# Antibody side chains at the surface of KhpA

KhpA is a bacterial RNA-binding protein. The binder considered here is an antibody Fv, with residues numbered sequentially along each chain. All structures and outcomes are model predictions, and none has been tested in an experiment.

Target sequence: MKTALSYIISSLVDSPDKVSITEEGDGELITFKVTVGKDDMGKVIGKNGKVIRAIRNVLKIPAIKQNKKINIVLEESQS

Starting design: VH: QVQLVQSEAEVKKPGSSVKVSCKASGGTFSNYAFSWVRQAPGQGLEWMGGIDLKLQVKNYAQKFQGRVTITADKSTSTAYMELSSLRSEDTAVYYCARSLSEDDEYSPGNLAYWGQGTLVTVSS VL: DIQMTQSPSSLSASVGDRVTITCRASQSIDSDLNWYQQKPGKAPKLLIYAASSLFSGVPSRFSGSGSGTDFTLTISSLQPEDFATYYCQQAYDVYPTFGQGTKVEIK

Predicted complex (target, then binder):
């Protein structure tokens, strides 16, 4: 799941070197904290949030196969 | 019916931090986006950043250079904005504002409901 | 960032006057433009969203128009309670920005 998310985010952004994805949780819930640069926030979110919702929907497929729930938190890099 | 009640005015020294709270009522807290907007004396409105609780997205205006942190506590229906490394130029009224609707669309600029404002004065 | 430029910066008008305020965006923002009213010592109030939609409770003397880069707020017959500062603000991208404001004063 993390590798798929990384490929998707990296394909959307102009600055893949600013992308960071951390994974938390170990039970039924996995949380991915995604950080991107300022100029890439709009590309990952998309108009009216449509892109970020699509990313979540795509990742539901492997999550179901692994009997997991996923949570994706998107945040702008501050450093 | 929608109400945003902010914490009281504060006086701070340069180099310190301030954390302003915004308690929301009306609707389901976790379905909305909250923004922070400031206004220096005699100046215009300046968006600082926001958090969309439904979409779980945070973003910040570049001007604050990593000095701003926006959080929320769902158990108390309260949003927070913390501004660190305060300067005299940070003297302003700080407003919280809530999004217009509960739908899944991300629109951080649709600021339908506003708190009363919190004056933060930074002086030596 | 999308820059929002209001015109005029201030104006003087009498009760009953038709008042027009313009707002120009540095790029197309479709119809994603909001207008706010602010009185001294008070929080801003949303007047118009999506360029032309009146927010709940806003009097019908307020109207908005425009799309793309050029937008107009019109007050058809100015009332005593309308003396305030007005701000446009784009809601097009994920980094909202405000115009510098237009102060409407008693002549």
């Amino acid at each position: 799941m993390k590798t798929a998310l990384s490929y998707i985010i990296s394909s959307l952004v102009d600055s893949p070197d600013k992308v960071s994805i951390t994974e938390e949780g170990d039970g039924e819930l996995i949380t991915f904290k995604v950080t991107v640069g300022k100029d890439d926030m709009g590309k990952v979110i998309g108009k009216n949030g449509k892109v970020i919702r699509a990313i979540r929907n795509v990742l539901k497929i492997p999550a179901i196969k692994q009997n997991k729930k996923i949570n994706i938190v998107l945040e702008e890099s501050q450093s | 019916q929608v109400q945003l009640v902010q914490s009281e005015a504060e006086v701070k020294k340069p180099g310190s931090s301030v954390k302003v709270s915004c308690k929301a009522s009306g609707g389901t807290f976790s379905n909305y986006a909250f923004s922070w907007v400031r206004q220096a004396p005699g100046q215009g409105l300046e968006w600082m950043g926001g958090i969309d609780l439904k979409l779980q997205v945070k973003n910040y205006a570049q001007k604050f250079q990593g000095r701003v942190t926006i959080t929320a506590d769902k158990s108390t229906s309260t949003a927070y904005m913390e501004l660190s490394s305060l300067r005299s130029e940070d003297t302003a009224v700080y407003y919280c504002a809530r999004s217009l609707s509960e739908d899944d669309e991300y629109s951080p600029g649709n600021l339908a409901y506003w708190g009363q404002g919190t004056l933060v004065t930074v002086s030596s | 960032d999308i820059q929002m430029t209001q015109s005029p910066s201030s104006l003087s008008a009498s009760v009953g006057d038709r008042v027009t305020i313009t707002c120009r965006a540095s790029q197309s923002i479709d119809s994603d433009l909001n207008w706010y009213q602010q009185k001294p010592g008070k929080a801003p109030k949303l007047l118009i969203y999506a360029a032309s939609s009146l927010f709940s409770g806003v009097p019908s003397r307020f109207s908005g128009s425009g799309s793309g880069t050029d937008f107009t707020l019109t007050i058809s017959s100015l009332q005593p309670e309308d003396f305030a500062t007005y701000y446009c603000q784009q809601a097009y991208d994920v980094y909202p920005t405000f115009g510098q404001g237009t102060k409407v004063e008693i002549k």

The site on KhpA comprises helical residues between K38 and R56, a loop carrying K47, N48 and G49, and a strand from N71 to E76. Its lysines and arginines surround the nonpolar M41, I45, I52 and L74. In the starting design, heavy-chain CDR-H2 pairs with the strand through backbone hydrogen bonds, CDR-H3 meets N48 and R53, and the light chain reaches from K38 to K47.

## The target loop and its flanks

Trial 1 changes heavy-chain D to E at position 104, E to S at 105 and Y to R at 106, and light-chain D to A at 32. With these mutations, engagement with KhpA will likely be impaired. No reliable pose emerges. Originally, heavy-chain D104 meets target R53, E105 and Y106 lie against target N48, and light-chain D32 forms a salt bridge with target K47. Trading acids away and adding arginine may suit this basic surface poorly.

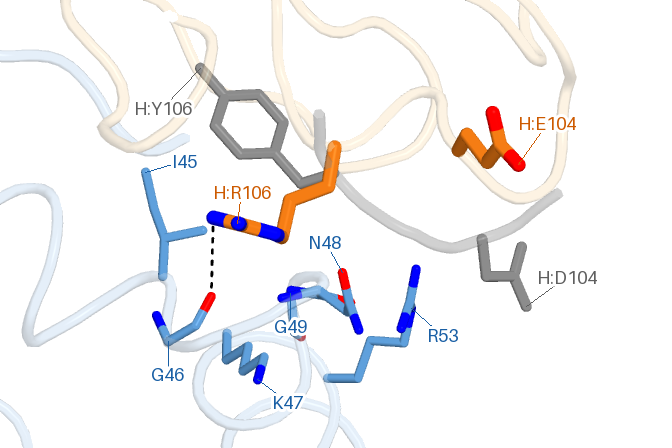
Heavy-chain Y to R at 106 and D to E at 104 near target I45, N48 and R53, with old side chains gray, new ones orange and target residues blue. In every panel, a dashed line is a polar contact in that particular model; only those that persist from model to model count as bonds in the text.

Trial 2 combines heavy-chain L to I at position 55 and Y to L at 106 with light-chain D to Y at 32 and Y to R at 95. The set shifts predicted binding unfavorably, and the complex cannot be placed with confidence. It disturbs both heavy-chain L55, which rests on target R53, and light-chain Y95, which packs against target K38, M41 and E76 and hydrogen-bonds to E76 and the K38 backbone. No single cause can be identified.

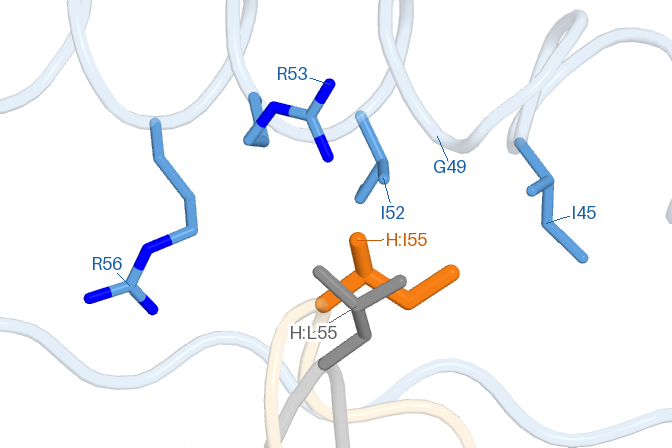
Heavy-chain L to I at 55 beside target I52, R53 and R56.

## The strand edge and neighboring helix

In trial 3, the variant with heavy-chain Q to L at position 56 and light-chain D to Q at 32 is predicted to bind about as well, and is not adopted. Leucine gives up a hydrogen bond to target N71 but packs against N71 and V73, while backbone pairing with L74 persists. The light-chain salt bridge to target K47 disappears. Either these changes matter little or they offset one another.

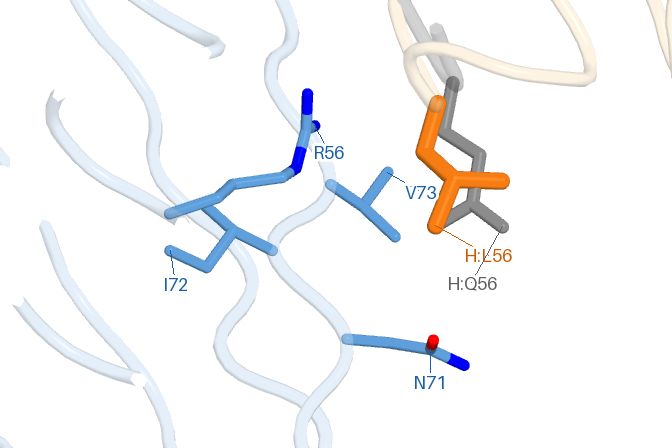
Heavy-chain Q to L at 56 beside target N71 and V73.

Trial 4 introduces heavy-chain Q to E at position 56, K to I at 58 and E to P at 105, with light-chain Y to S at 95. Engagement is expected to weaken, and the pose is uncertain. Heavy-chain 56 and 58 pair with target L74 through backbone atoms, which both replacements retain. The small serine, which cannot fill the space of light-chain Y95, is a plausible culprit, as is a proline stiffening CDR-H3.

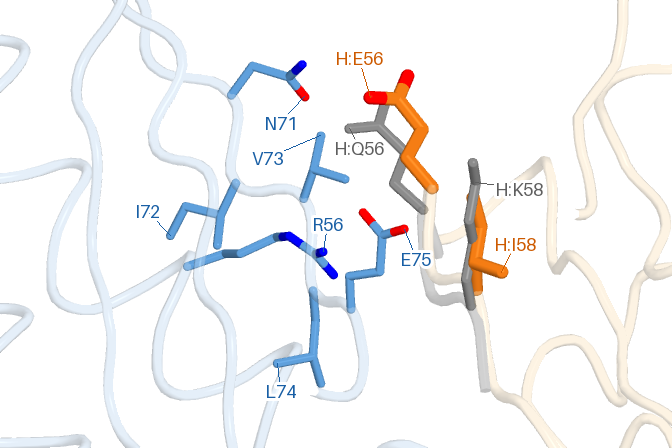
Heavy-chain K to I at 58 and Q to E at 56, overlaid on the earlier pose along target N71 to E75.

Trial 5 places heavy-chain V to R at position 57 and Y to V at 106, and light-chain Y to Q at 92 and Y to G at 95, in the best design so far. Modelled binding declines, without a dependable pose. Heavy-chain V57 had touched target I45 and L74, a nonpolar patch probably inhospitable to arginine. Three aromatic rings vanish at once, however, so the blame cannot be apportioned.

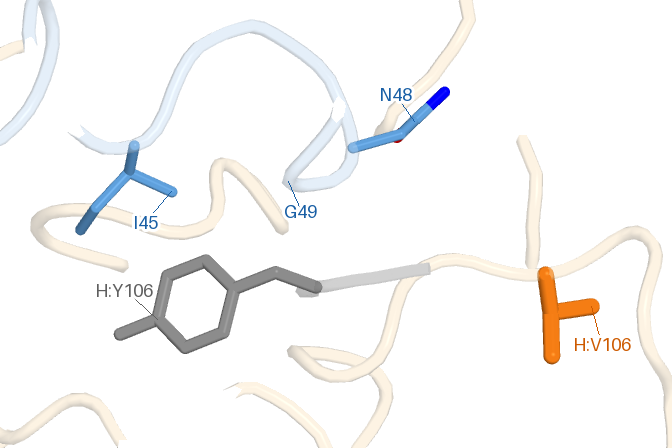
Heavy-chain Y to V at 106, overlaid on the earlier pose near target I45, N48 and G49.

In trial 6, the variant with light-chain V to A at position 94 and Y to W at 95 is predicted to bind worse. Its placement is unresolved. Alanine offers less surface than the valine that covered target G42 and I45, while tryptophan is bulkier than tyrosine and lacks its hydroxyl. Aromatic character at 95 is apparently not enough to hold this variant in place.

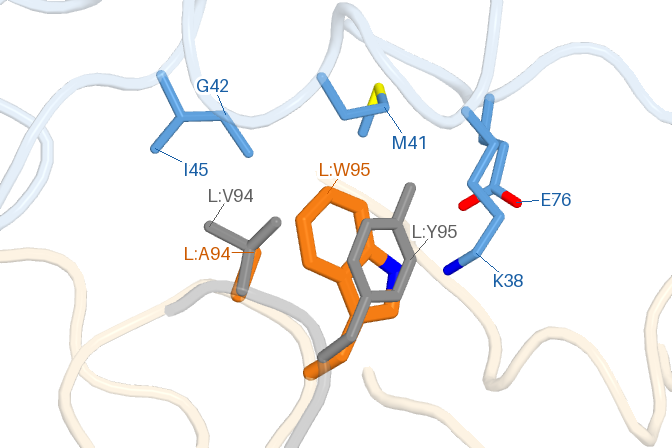
Light-chain Y to W at 95 and V to A at 94 among target K38, M41, I45 and E76.

## The patch around M41, I45 and L74

If the binder takes on heavy-chain V to W at position 57 and Y to S at 106, as in trial 7, its engagement will likely be enhanced. Both mutations are carried forward. Tryptophan meets target I45 and L74 as valine did, presumably covering more of their nonpolar surface. Serine relinquishes the tyrosine's contacts with target I45 and N48, and heavy-chain D104 exchanges a backbone hydrogen bond to target R53 for a salt bridge. The gain belongs to the pair.

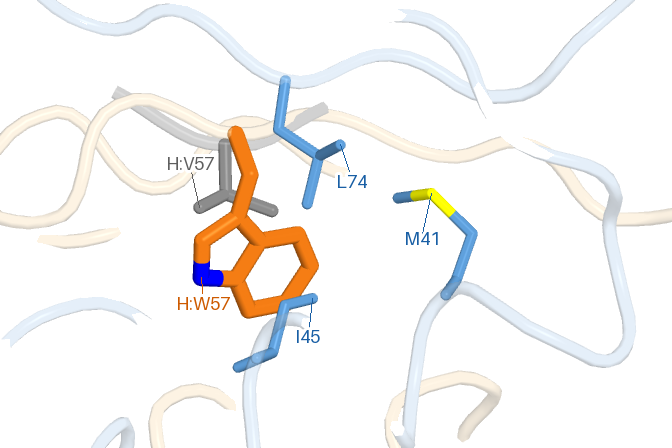
Heavy-chain V to W at 57 beside target M41, I45 and L74.

In trial 8, heavy-chain N to V at position 59 favorably shifts predicted binding and is retained. Asparagine only grazed target M41 and E76, whereas valine packs against M41, probably because a nonpolar side chain better complements methionine. A salt bridge also appears between light-chain D30 and target K47. Here the improvement can be credited to a single mutation.

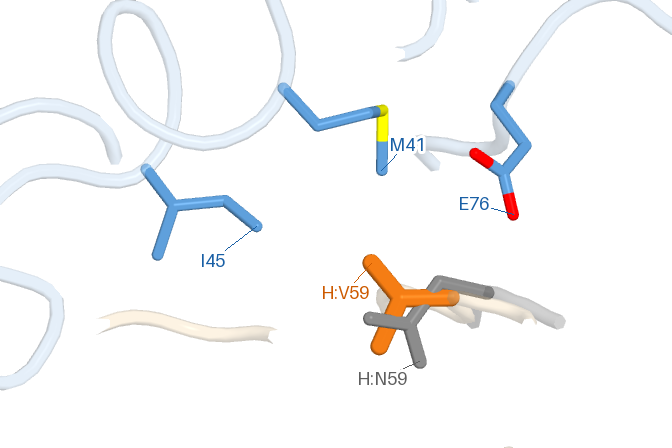
Heavy-chain N to V at 59 near target M41, I45 and E76.

## The surface from K47 to R53

In trial 9, the variant with heavy-chain E to K at position 105 and light-chain F to H at 55 has about the same predicted binding and is set aside. Either residue at 105 merely brushes target N48, and light-chain 55 stays clear of the target. Such peripheral placement may explain why a charge reversal is tolerated.

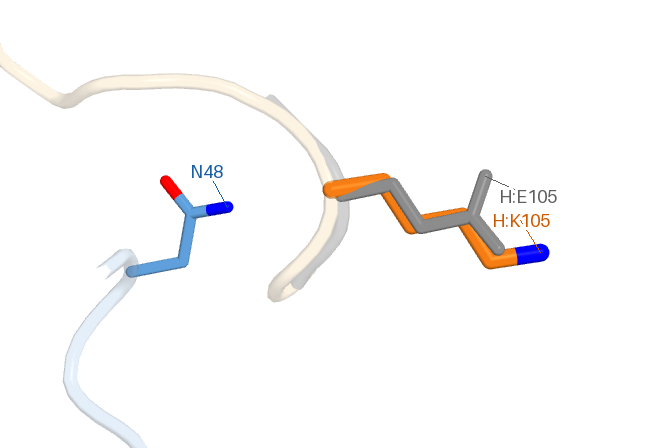
Heavy-chain E to K at 105 beside target N48.

Trial 10 changes heavy-chain D to I at position 104 and E to D at 105, which will likely impair engagement. Isoleucine loses both the packing and the salt bridge with target R53, while position 105 remains marginal. The missing charge pair is the likeliest explanation, although the bridge from light-chain D30 to target K47 also lapses.

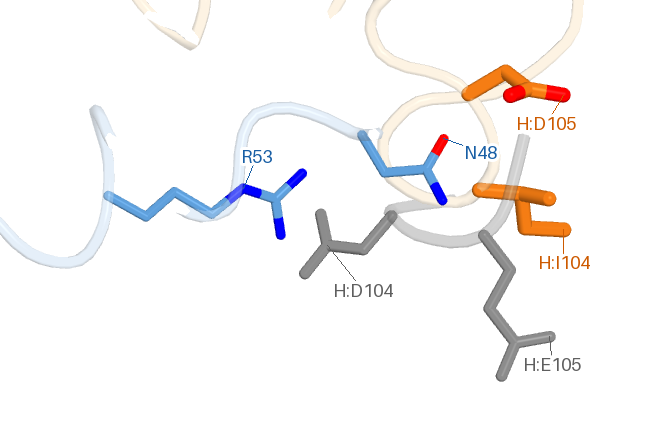
Heavy-chain D to I at 104 and E to D at 105 near target N48 and R53.

Trial 11 makes four heavy-chain mutations: L to F at position 55, W to F at 57, D to E at 104 and S to D at 106. Together they move predicted binding unfavorably. F55 leaves target I52 and R53 for N48 and G49, and F57 offers target I45 and L74 a smaller ring. E104 keeps the bridge to target R53, and new bridges form to target K50 and E75 as one to K47 is lost. Added charge pairs seemingly cannot make up for altered packing.

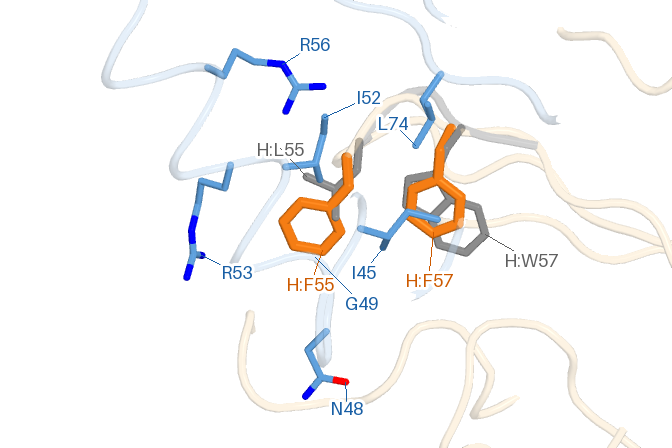
Heavy-chain L to F at 55 and W to F at 57 among target I45, G49, I52, R53 and L74.

Trial 12 joins heavy-chain E to D at position 102 with light-chain F to H at 55, Y to D at 92 and D to S at 93. This variant is predicted to bind better, and all four mutations are kept. Where tyrosine scarcely reached target K47, D92 forms a salt bridge, and heavy-chain E105 gains a backbone hydrogen bond with target N48. The other mutated positions make no lasting contact, so D92 is the probable contributor, though it is not tested alone.

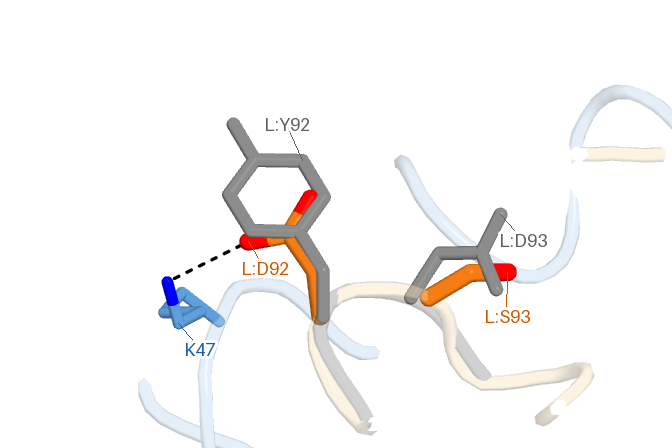
Light-chain Y to D at 92 and D to S at 93 near target K47.

## The K38–E76 region and adjoining contacts

With heavy-chain Q to E at position 56 and light-chain Y to K at 95, in trial 13, engagement will likely be severely impaired. E56 keeps its hydrogen bonds to target N71 and L74 but loses V73. K95 forms a salt bridge with target E76, yet abandons K38 and M41, and the heavy-chain framework also releases K38. A complementary charge appears a poor substitute for the ring.

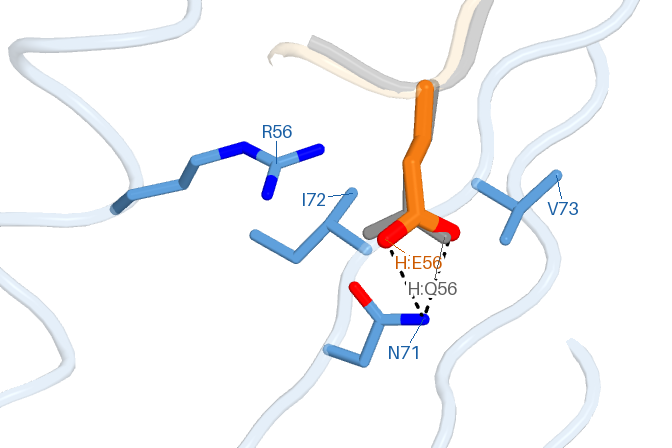
Heavy-chain Q to E at 56 beside target N71 and V73.

In trial 14, heavy-chain V to E at position 59 and light-chain Y to R at 95 shift predicted binding sharply downward. No trustworthy pose results. Both original residues pack against target M41 and E76, so the mutations would crowd charges around a methionine, and E59 might also repel target E76.

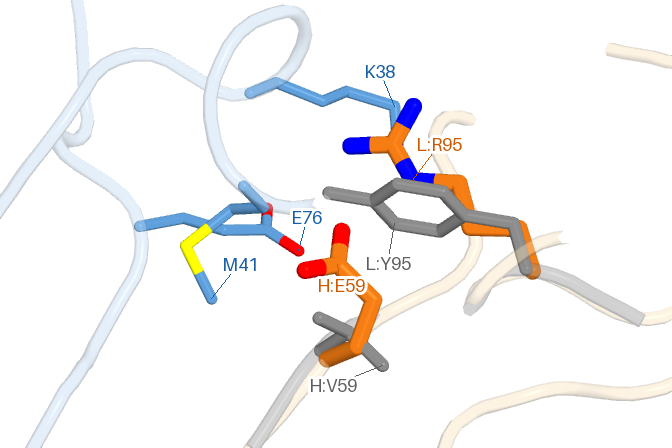
Light-chain Y to R at 95 and heavy-chain V to E at 59, overlaid on the earlier pose near target K38, M41 and E76.

The trial 15 variant, with light-chain D to F at position 92 and Y to L at 95, is predicted to bind far worse. F92 lies against target K47 but cannot pair with its charge, and L95 holds none of the tyrosine's contacts. Nonpolar bulk seems insufficient at these positions.

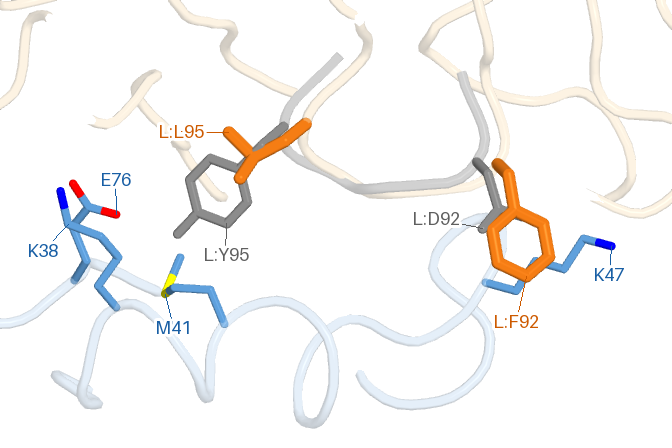
Light-chain Y to L at 95 and D to F at 92 near target K38, M41, K47 and E76.

Trial 16 changes heavy-chain S to Y at position 107 and P to A at 108, and light-chain V to F at 94 and Y to P at 95. Engagement is expected to suffer greatly, and the pose is indeterminate. Large rings replace small residues near target N48 and I45, while prolines leave one loop and enter another. Crowding, altered loop shape or the missing tyrosine could each be responsible.

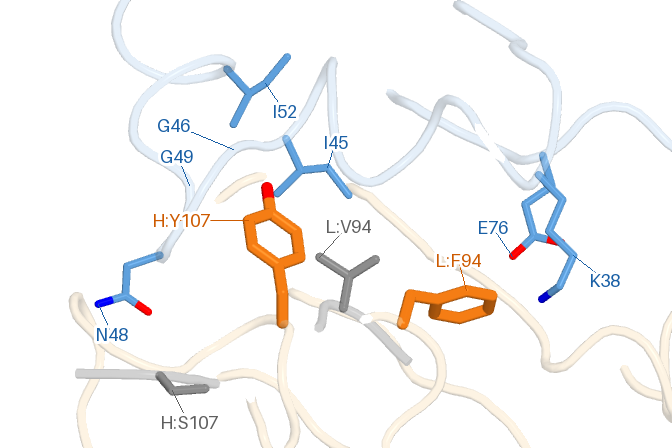
Heavy-chain S to Y at 107 and light-chain V to F at 94, overlaid on the earlier pose near target I45 and N48.

In trial 17, heavy-chain D to L at position 104 and light-chain Y to T at 95 strongly reduce modelled binding. Leucine still touches target R53 but loses the salt bridge and hydrogen bond. Threonine has a hydroxyl, yet only skims target K38, presumably being too short to reach E76.

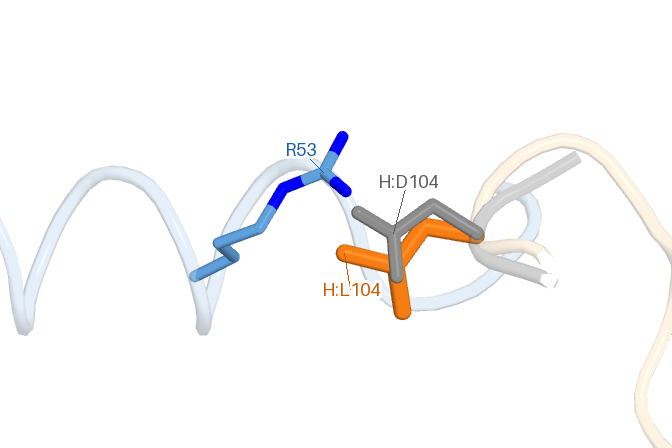
Heavy-chain D to L at 104 beside target R53.

Trial 18 combines heavy-chain K to L at position 58 and S to A at 106 with light-chain D to E at 32 and Y to F at 95. The variant is predicted to bind much worse. L58 preserves the strand contacts, and A106 stays peripheral. F95 still packs against target K38 and M41 but loses the hydrogen bonds to K38 and E76, suggesting that the hydroxyl matters. However, light-chain E32 and heavy-chain D104 also lose their respective bridges to target K47 and R53.

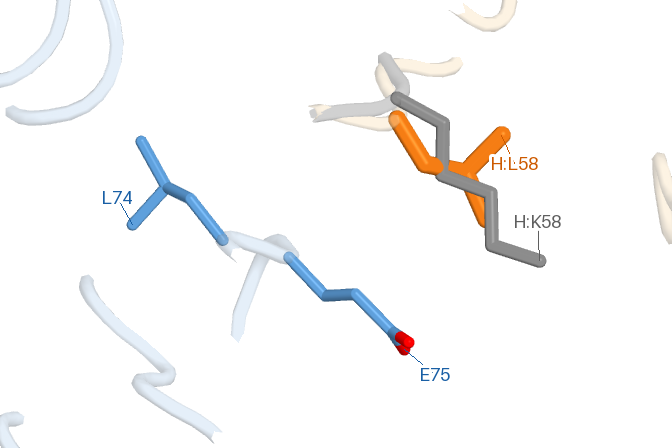
Heavy-chain K to L at 58 beside target L74 and E75.

## The interface as a whole

The best design is that of trial 12, which also inherits the mutations of trials 7 and 8. It is predicted to bind far better than the starting design, with moderate confidence in the modelled interface.

Final design: VH: QVQLVQSEAEVKKPGSSVKVSCKASGGTFSNYAFSWVRQAPGQGLEWMGGIDLKLQWKVYAQKFQGRVTITADKSTSTAYMELSSLRSEDTAVYYCARSLSDDDESSPGNLAYWGQGTLVTVSS VL: DIQMTQSPSSLSASVGDRVTITCRASQSIDSDLNWYQQKPGKAPKLLIYAASSLHSGVPSRFSGSGSGTDFTLTISSLQPEDFATYYCQQADSVYPTFGQGTKVEIK

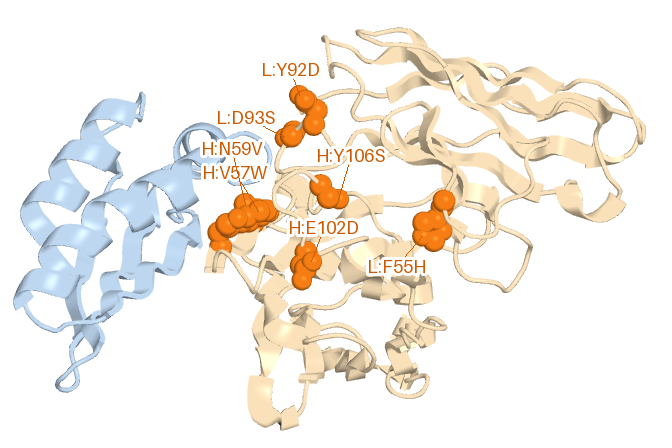
The final complex, with KhpA pale blue, the binder pale orange and side chains that differ from the start as orange spheres.

The predictions favor a nonpolar core: heavy-chain W57 against target I45 and L74, heavy-chain V59 against M41, heavy-chain L55 against I52 and R53, and light-chain V94 against I45. Heavy-chain 56 and 58 pair with the target strand through their backbones, and 56 appears able to accept leucine. Around this core, the predictions favor acids facing the target's basic residues, particularly heavy-chain D104 at R53 and light-chain D92 at K47, supported by light-chain D30 and D32.

They also favor tyrosine at light-chain 95, whose ring and hydroxyl together span target K38, M41 and E76. Every variant replacing it fares worse, although each carries other mutations too. The changes to avoid are loss of this tyrosine, charged side chains in the nonpolar core, and nonpolar replacements for the acids at heavy-chain 104 and light-chain 92.